# Refining a minibinder against a Photobacterium leiognathi glycosyltransferase

The target was a glycosyltransferase from Photobacterium leiognathi, possibly a single domain of it.

Target sequence: MRKIELSVLISLYKGEKGLFLSDALSSIEVQTVQPDEVIIVHDGPLTEELYDTLNAWRCRLPIKDVILEKNVGLGFALNEGLKNANMT

Starting binder: DNSEIVMAVLVNGTLFEIELYSDGTVRIEEYDDNDLVFSAIYTLDELKEYADEEKEIVIEWIKELLKNQ

All structures and binding effects below were computed from models of the complex, not measured.

## Mutant 1: E60Y/L65I

In the binder's second helix, Glu60 grazed target Gln31, and Leu65 lay against target Ala24 and Ser27. Computed binding went down when they became tyrosine and isoleucine. No reliable complex emerged, so the cause was uncertain, though a β-branched isoleucine may have suited the helix less than leucine.

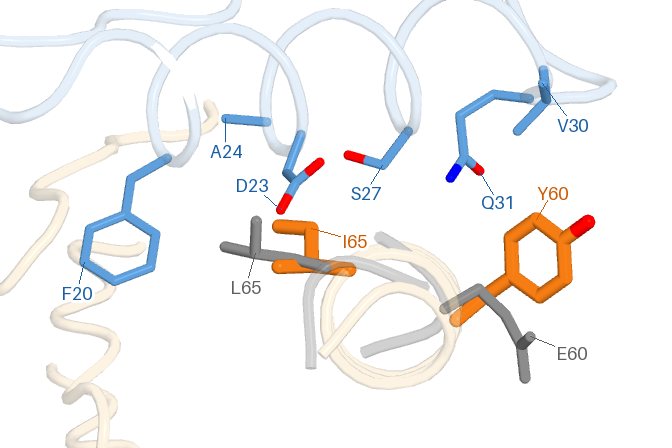
L65I and E60Y near target Ala24, Ser27 and Gln31, with old side chains gray, new ones orange and target residues blue. Throughout, dashed lines are the polar contacts of just the one model drawn; the text goes by what most predictions agree on, which may be fewer bonds.

## Mutant 2: V9S/E60N

Val9, on the binder's first strand, only brushed target Leu6 and Ser7, as Glu60 did target Gln31. With serine and asparagine in their places, computed binding fell sharply, and the binder could not be placed with confidence. Serine is more polar than valine and less inclined to form strands, which may have unsettled this segment.

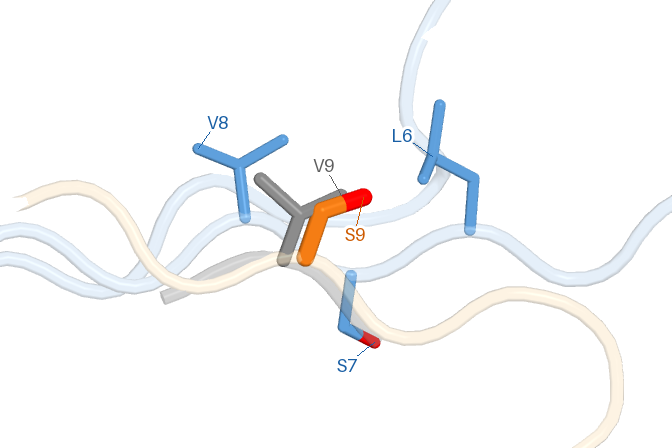
V9S beside target Leu6, Ser7 and Val8.

## Mutant 3: A8N/E17A/E19I/E53R

Binder Ala8 touched target Leu9 and shared a backbone hydrogen bond with it. Binder Glu17 skimmed target Leu78, while Glu19 and Glu53 had no lasting partners. Replacing all four lowered computed binding and left the pose uncertain. Polar asparagine may have fitted poorly beside leucine, but its effect was not isolated.

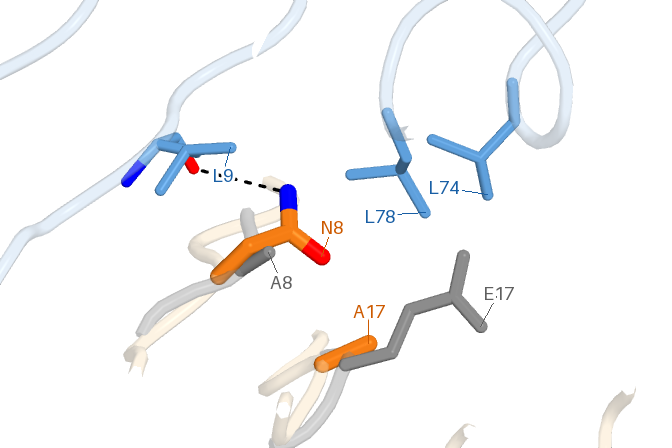
A8N and E17A near target Leu9, Leu74 and Leu78.

## Mutant 4: I5Y/L20D

Binder Ile5 rested on target Phe20, whereas binder Leu20 made no consistent contact. Computed binding was essentially unchanged, and the starting sequence remained the working design. Tyr5 met the same ring and Asp20 stayed out of the interface, suggesting that target Phe20 accepted differently shaped neighbors.

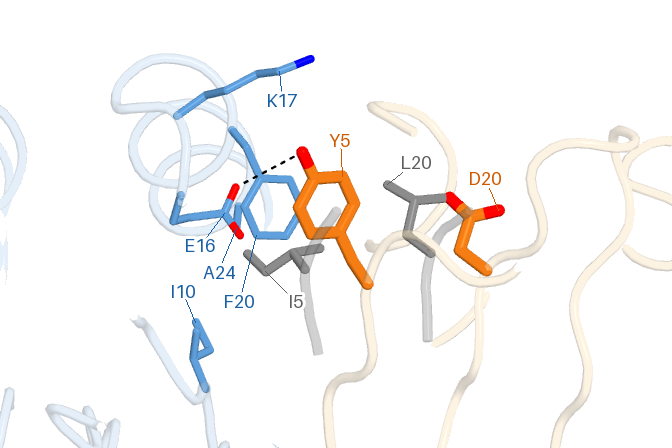
I5Y and L20D with target Ile10, Phe20 and Ala24.

## Mutant 5: L10T/W61I

On the binder's first strand, Leu10 contacted target Ser7 and bonded to its backbone. From the second helix, Trp61 reached target Leu6, Val8 and Gln31. Computed binding went up with threonine and isoleucine, and this became the working design.

Thr10 kept the backbone bond, and Ile61 settled against target Ile28 and Gln31. Binder Met7 gained contacts with target Val8, Ile10 and Ala24, although binder Ile57 left target Ile4. Removing the bulky indole may have let the strand sit closer to this hydrophobic surface, but neither replacement was tested alone.

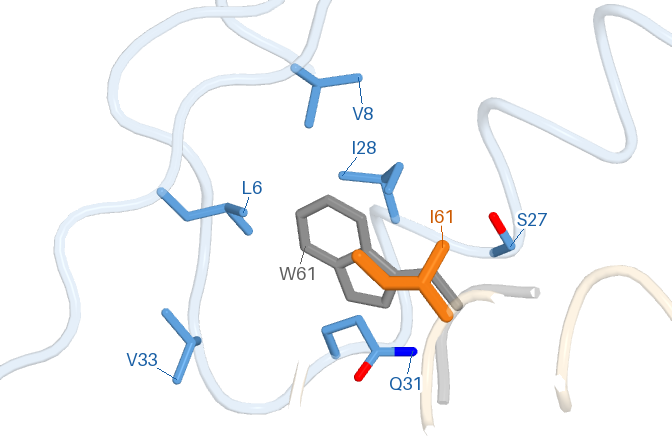
W61I among target Leu6, Val8, Ile28 and Gln31.

## Mutant 6: A8L/E64S

In the working design, Ala8 bonded to the backbone of target Leu9 and touched target Leu78, while Glu64 lay along target Ser27 and Val30. The replacements left computed binding about level and were not kept.

Leu8 retained its bond and reached target Leu9, Leu78 and Leu82. Ser64 gave up target Val30 but hydrogen-bonded to target Gln31, and binder Val9 lost target Val8. Gains and losses may have canceled.

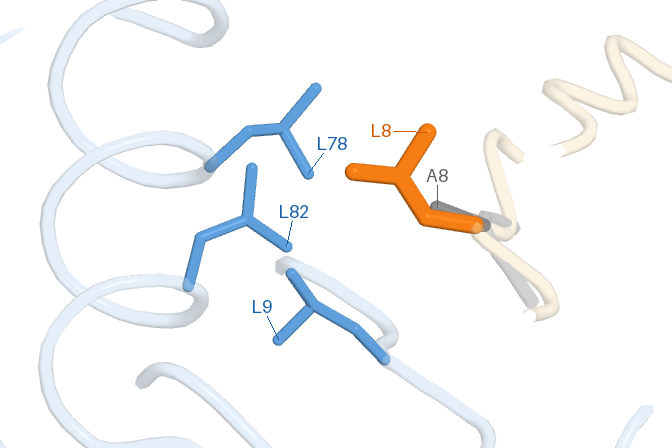
A8L facing target Leu9, Leu78 and Leu82.

## Mutant 7: V6G/E60K

Binder Val6 leaned on target Leu74, and Glu60 lightly touched target Gln31. Glycine and lysine brought computed binding down. Lys60 remained marginal, and Gly6 formed a backbone bond with target Ser11 but lost the leucine contact. Despite some new contacts elsewhere, binder Met7 left target Val8, Ala24 and Ile28. Glycine's flexibility and missing side chain plausibly loosened the strand's hydrophobic fit.

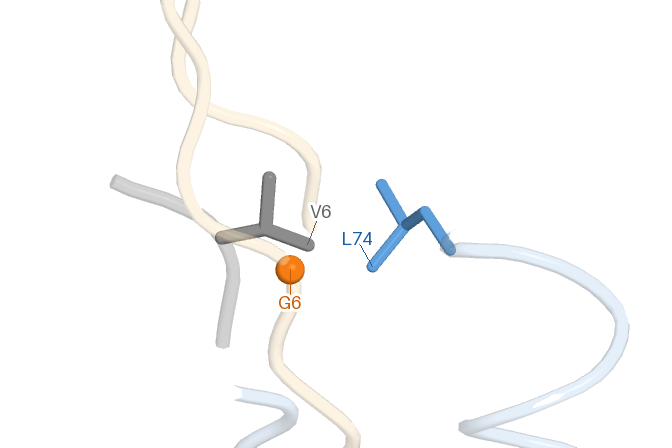
V6G beside target Leu74.

## Mutant 8: E4D/A8F

Binder Glu4 scarcely reached target Glu16, while Ala8 paired with target Leu9 and touched target Leu78. Computed binding dropped after both were replaced.

The binder shifted, with Asp4 bonding to the backbone of target Ser11 and Phe8 to that of target Ser7. Phe8 touched target Leu9 and Leu82, but binder Val6, Met7 and Val9 all lost hydrophobic contacts. The large ring may have pushed the strand out of register.

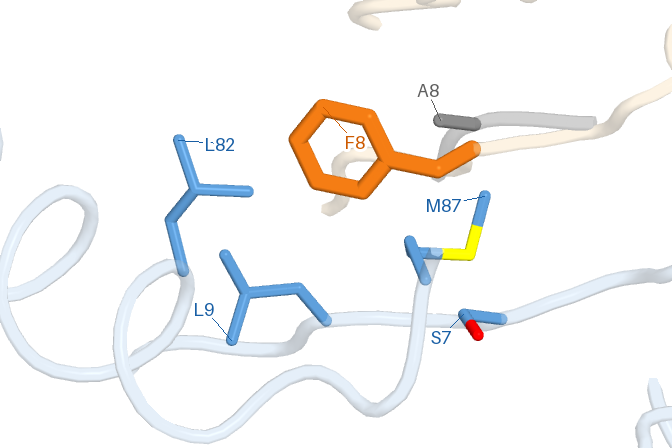
A8F near target Ser7, Leu9 and Leu82, with the old binder laid onto the new pose.

## Mutant 9: N12A/E19A

Asn12, in the loop after the binder's first strand, hydrogen-bonded to the backbone of target Glu5 through both its backbone and its side chain. Binder Glu19 had no regular partner. Alanine at both sites sent computed binding far down, with no dependable pose. Loss of the amide's hydrogen bond was a likely contributor.

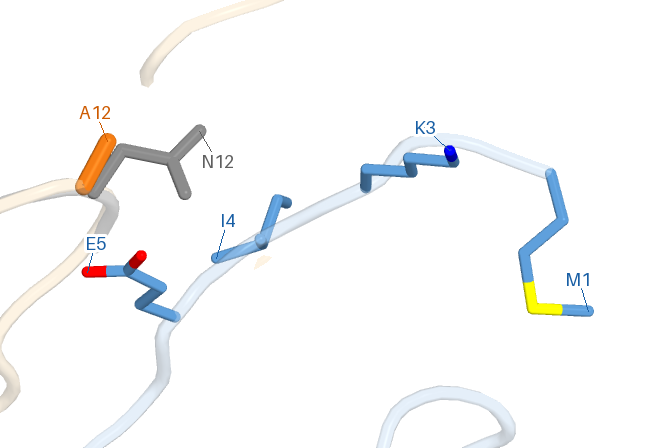
N12A near target Lys3, Ile4 and Glu5.

## Mutant 10: N12L/E17R

Leucine replaced binder Asn12, the partner of target Glu5, and arginine replaced Glu17, which in the working design touched target Leu78. Computed binding fell steeply, and no convincing complex was predicted. Leucine is close to asparagine in size, but its side chain cannot hydrogen-bond, which again suggested a role for the amide. The charge reversal could also have contributed.

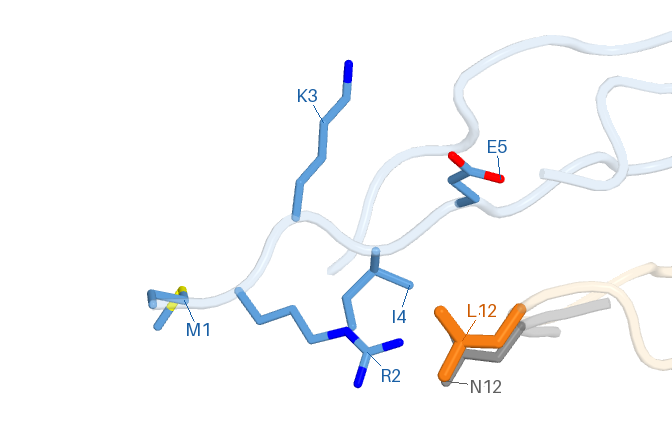
N12L near target Lys3, Ile4 and Glu5.

## Mutant 11: N12Q/E53D

This mutant lengthened binder Asn12, which held the backbone of target Glu5, and shortened Glu53, which had no stable contact. Computed binding went down. Gln12 preserved the hydrogen bonds and pressed against target Ile4 and Glu5, yet binder Met7 lost target Val8, Ala24 and Ile28. Accommodating the longer amide may have disturbed packing farther along the strand.

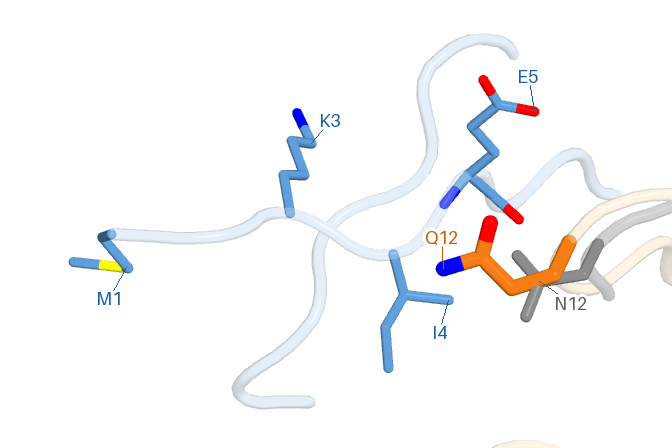
N12Q beside target Ile4 and Glu5.

## Mutant 12: M7P/I61L

Binder Met7 nestled among target Val8, Ile10, Ala24 and Ile28, and Ile61 touched target Ile28 and Gln31. Replacing them caused a large decline in computed binding, and the pose was unresolved. Proline lacks both a backbone NH and methionine's reach, so it probably disrupted the strand and its packing, although leucine's share was unknown.

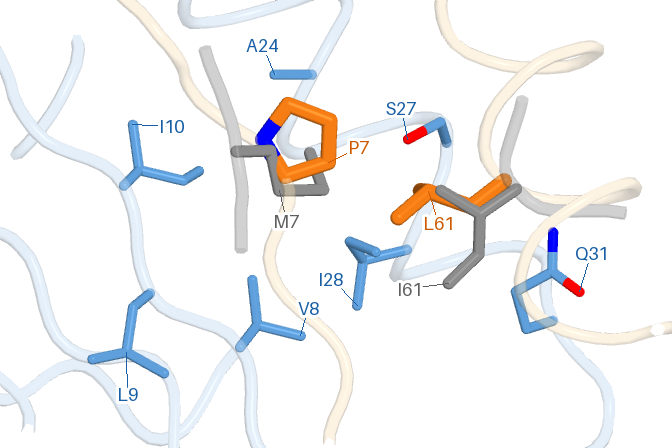
M7P and I61L near target Val8, Ile10, Ile28 and Gln31, with the mutant laid onto the earlier design's pose.

## Mutant 13: V6A/E19I

Binder Val6 contacted target Leu74, while Glu19 lay outside the steady interface. With alanine and isoleucine there, computed binding decreased. Ala6 still touched the leucine and Ile19 found no partner, but binder Met7 lost target Val8 and Ala24, and binder Ile61 lost target Ile28. As with glycine, shrinking position 6 may have changed how the strand sat.

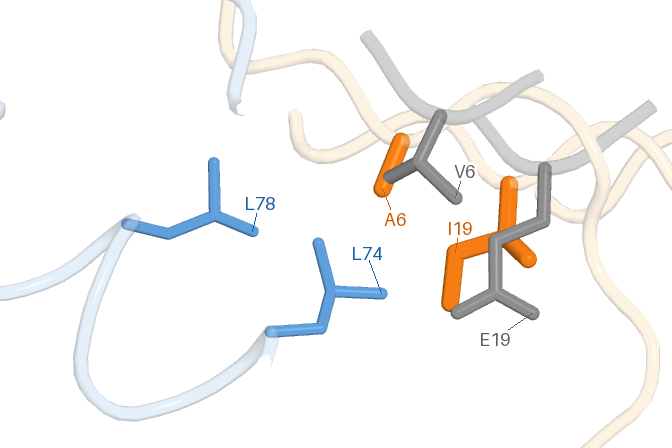
V6A and E19I near target Leu74 and Leu78.

## Mutant 14: I5R/V9M/A40G/E49K

Binder Ile5 lay on target Phe20, and Val9 on target Leu6 and Val8. Binder Ala40 and Glu49 had no persistent contacts. Computed binding rose, and all four replacements entered the working design.

Arg5 and Met9 kept their predecessors' partners. Binder Ile57 traded target Gln31 for Ile4 and Leu6, and the backbone of binder Glu60 bonded to that glutamine. Binder Met7 released target Ala24 and Ile28, so those contacts appeared dispensable. The second helix may have seated better, though no single replacement could be credited.

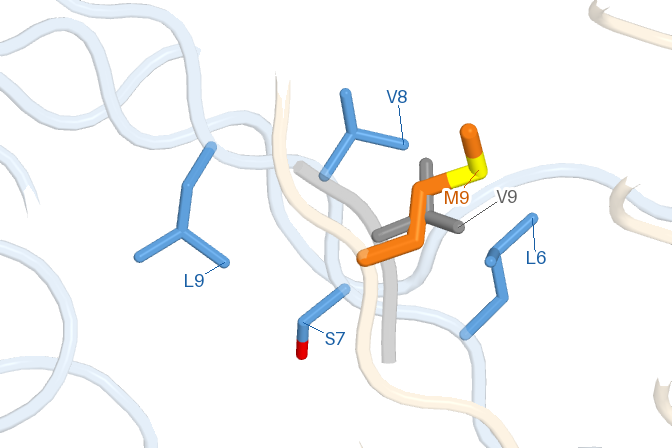
V9M beside target Leu6 and Val8.

## Mutant 15: T10L/E60N

Binder Thr10 and Glu60 used their backbones to bond with target Ser7 and Gln31, respectively. Computed binding hardly moved, and the working design stayed as it was. Both bonds survived, presumably because they needed no particular side chain. Binder Asn12 gained target Ile4, while Met9 lost target Leu6. This tolerance hinted that V9S had mattered more than E60N in mutant 2.

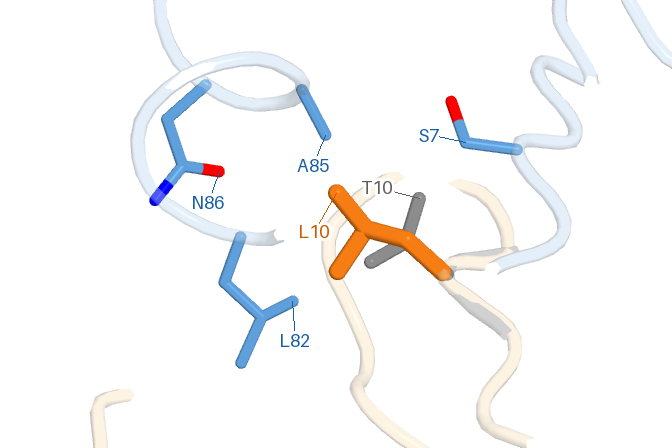
T10L near target Ser7, Leu82, Ala85 and Asn86.

## Mutant 16: S3P/T10K

Ser3, in the binder's opening loop, had no steady contact, and Thr10 paired with the backbone of target Ser7. Proline and lysine raised computed binding and were both kept.

Lys10 maintained the pairing, and Pro3 stayed clear of the target. Binder Arg5 gained a hydrogen bond to the backbone of target Phe20, while Met9 lost target Leu6. Proline may have steadied the start of the strand, but contacts at the replaced sites did not explain the gain.

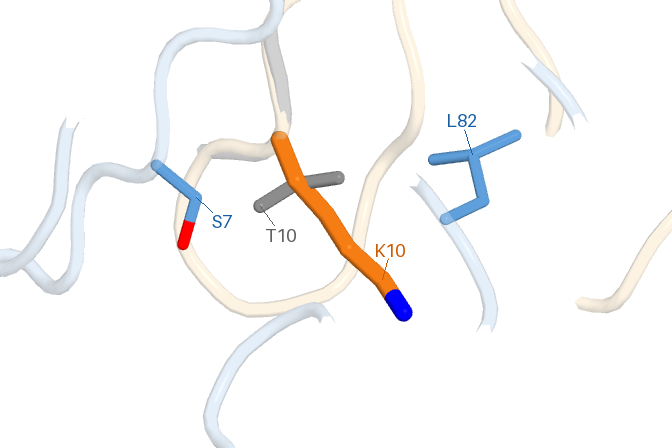
T10K near target Ser7 and Leu82.

## The final design

Mutant 16 was the best design, with computed binding far above that of the starting binder, from which it differed by S3P/I5R/V9M/L10K/A40G/E49K/W61I.

Final sequence: DNPERVMAMKVNGTLFEIELYSDGTVRIEEYDDNDLVFSGIYTLDELKKYADEEKEIVIEIIKELLKNQ

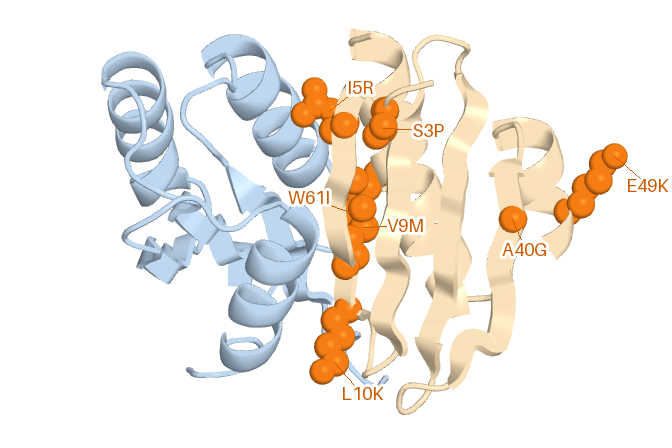
The whole final complex, with the target pale blue, the binder pale orange and side chains that differ from the start as orange spheres.

## What this target wants from a binder

The predictions favored a binder strand paired with the target's strand, with positions 8, 10 and 12 bonding to the backbones of target Leu9, Ser7 and Glu5. Position 8 suited alanine or leucine, position 10 accepted leucine, threonine or lysine, and position 12 did best with asparagine's short amide.

Around that pairing, the models favored hydrophobic side chains: binder Val6 on target Leu74, Met7 on target Ile10, Leu15 on target Leu82, and valine or methionine at position 9. At position 5, arginine offered target Phe20 both packing and a hydrogen bond.

The binder's second helix completed the interface. Ile57 met target Ile4, Leu6 and Val33, and Ile61, smaller than the original tryptophan, met target Gln31. Binder Glu64, Leu65 and Asn68 lined the target helix from Asp23 to Val30.

The predictions argued against proline at binder position 7, glycine or alanine at 6, asparagine or phenylalanine at 8, serine at 9, and replacing Asn12. Because every mutant combined replacements, these preferences remain inferences.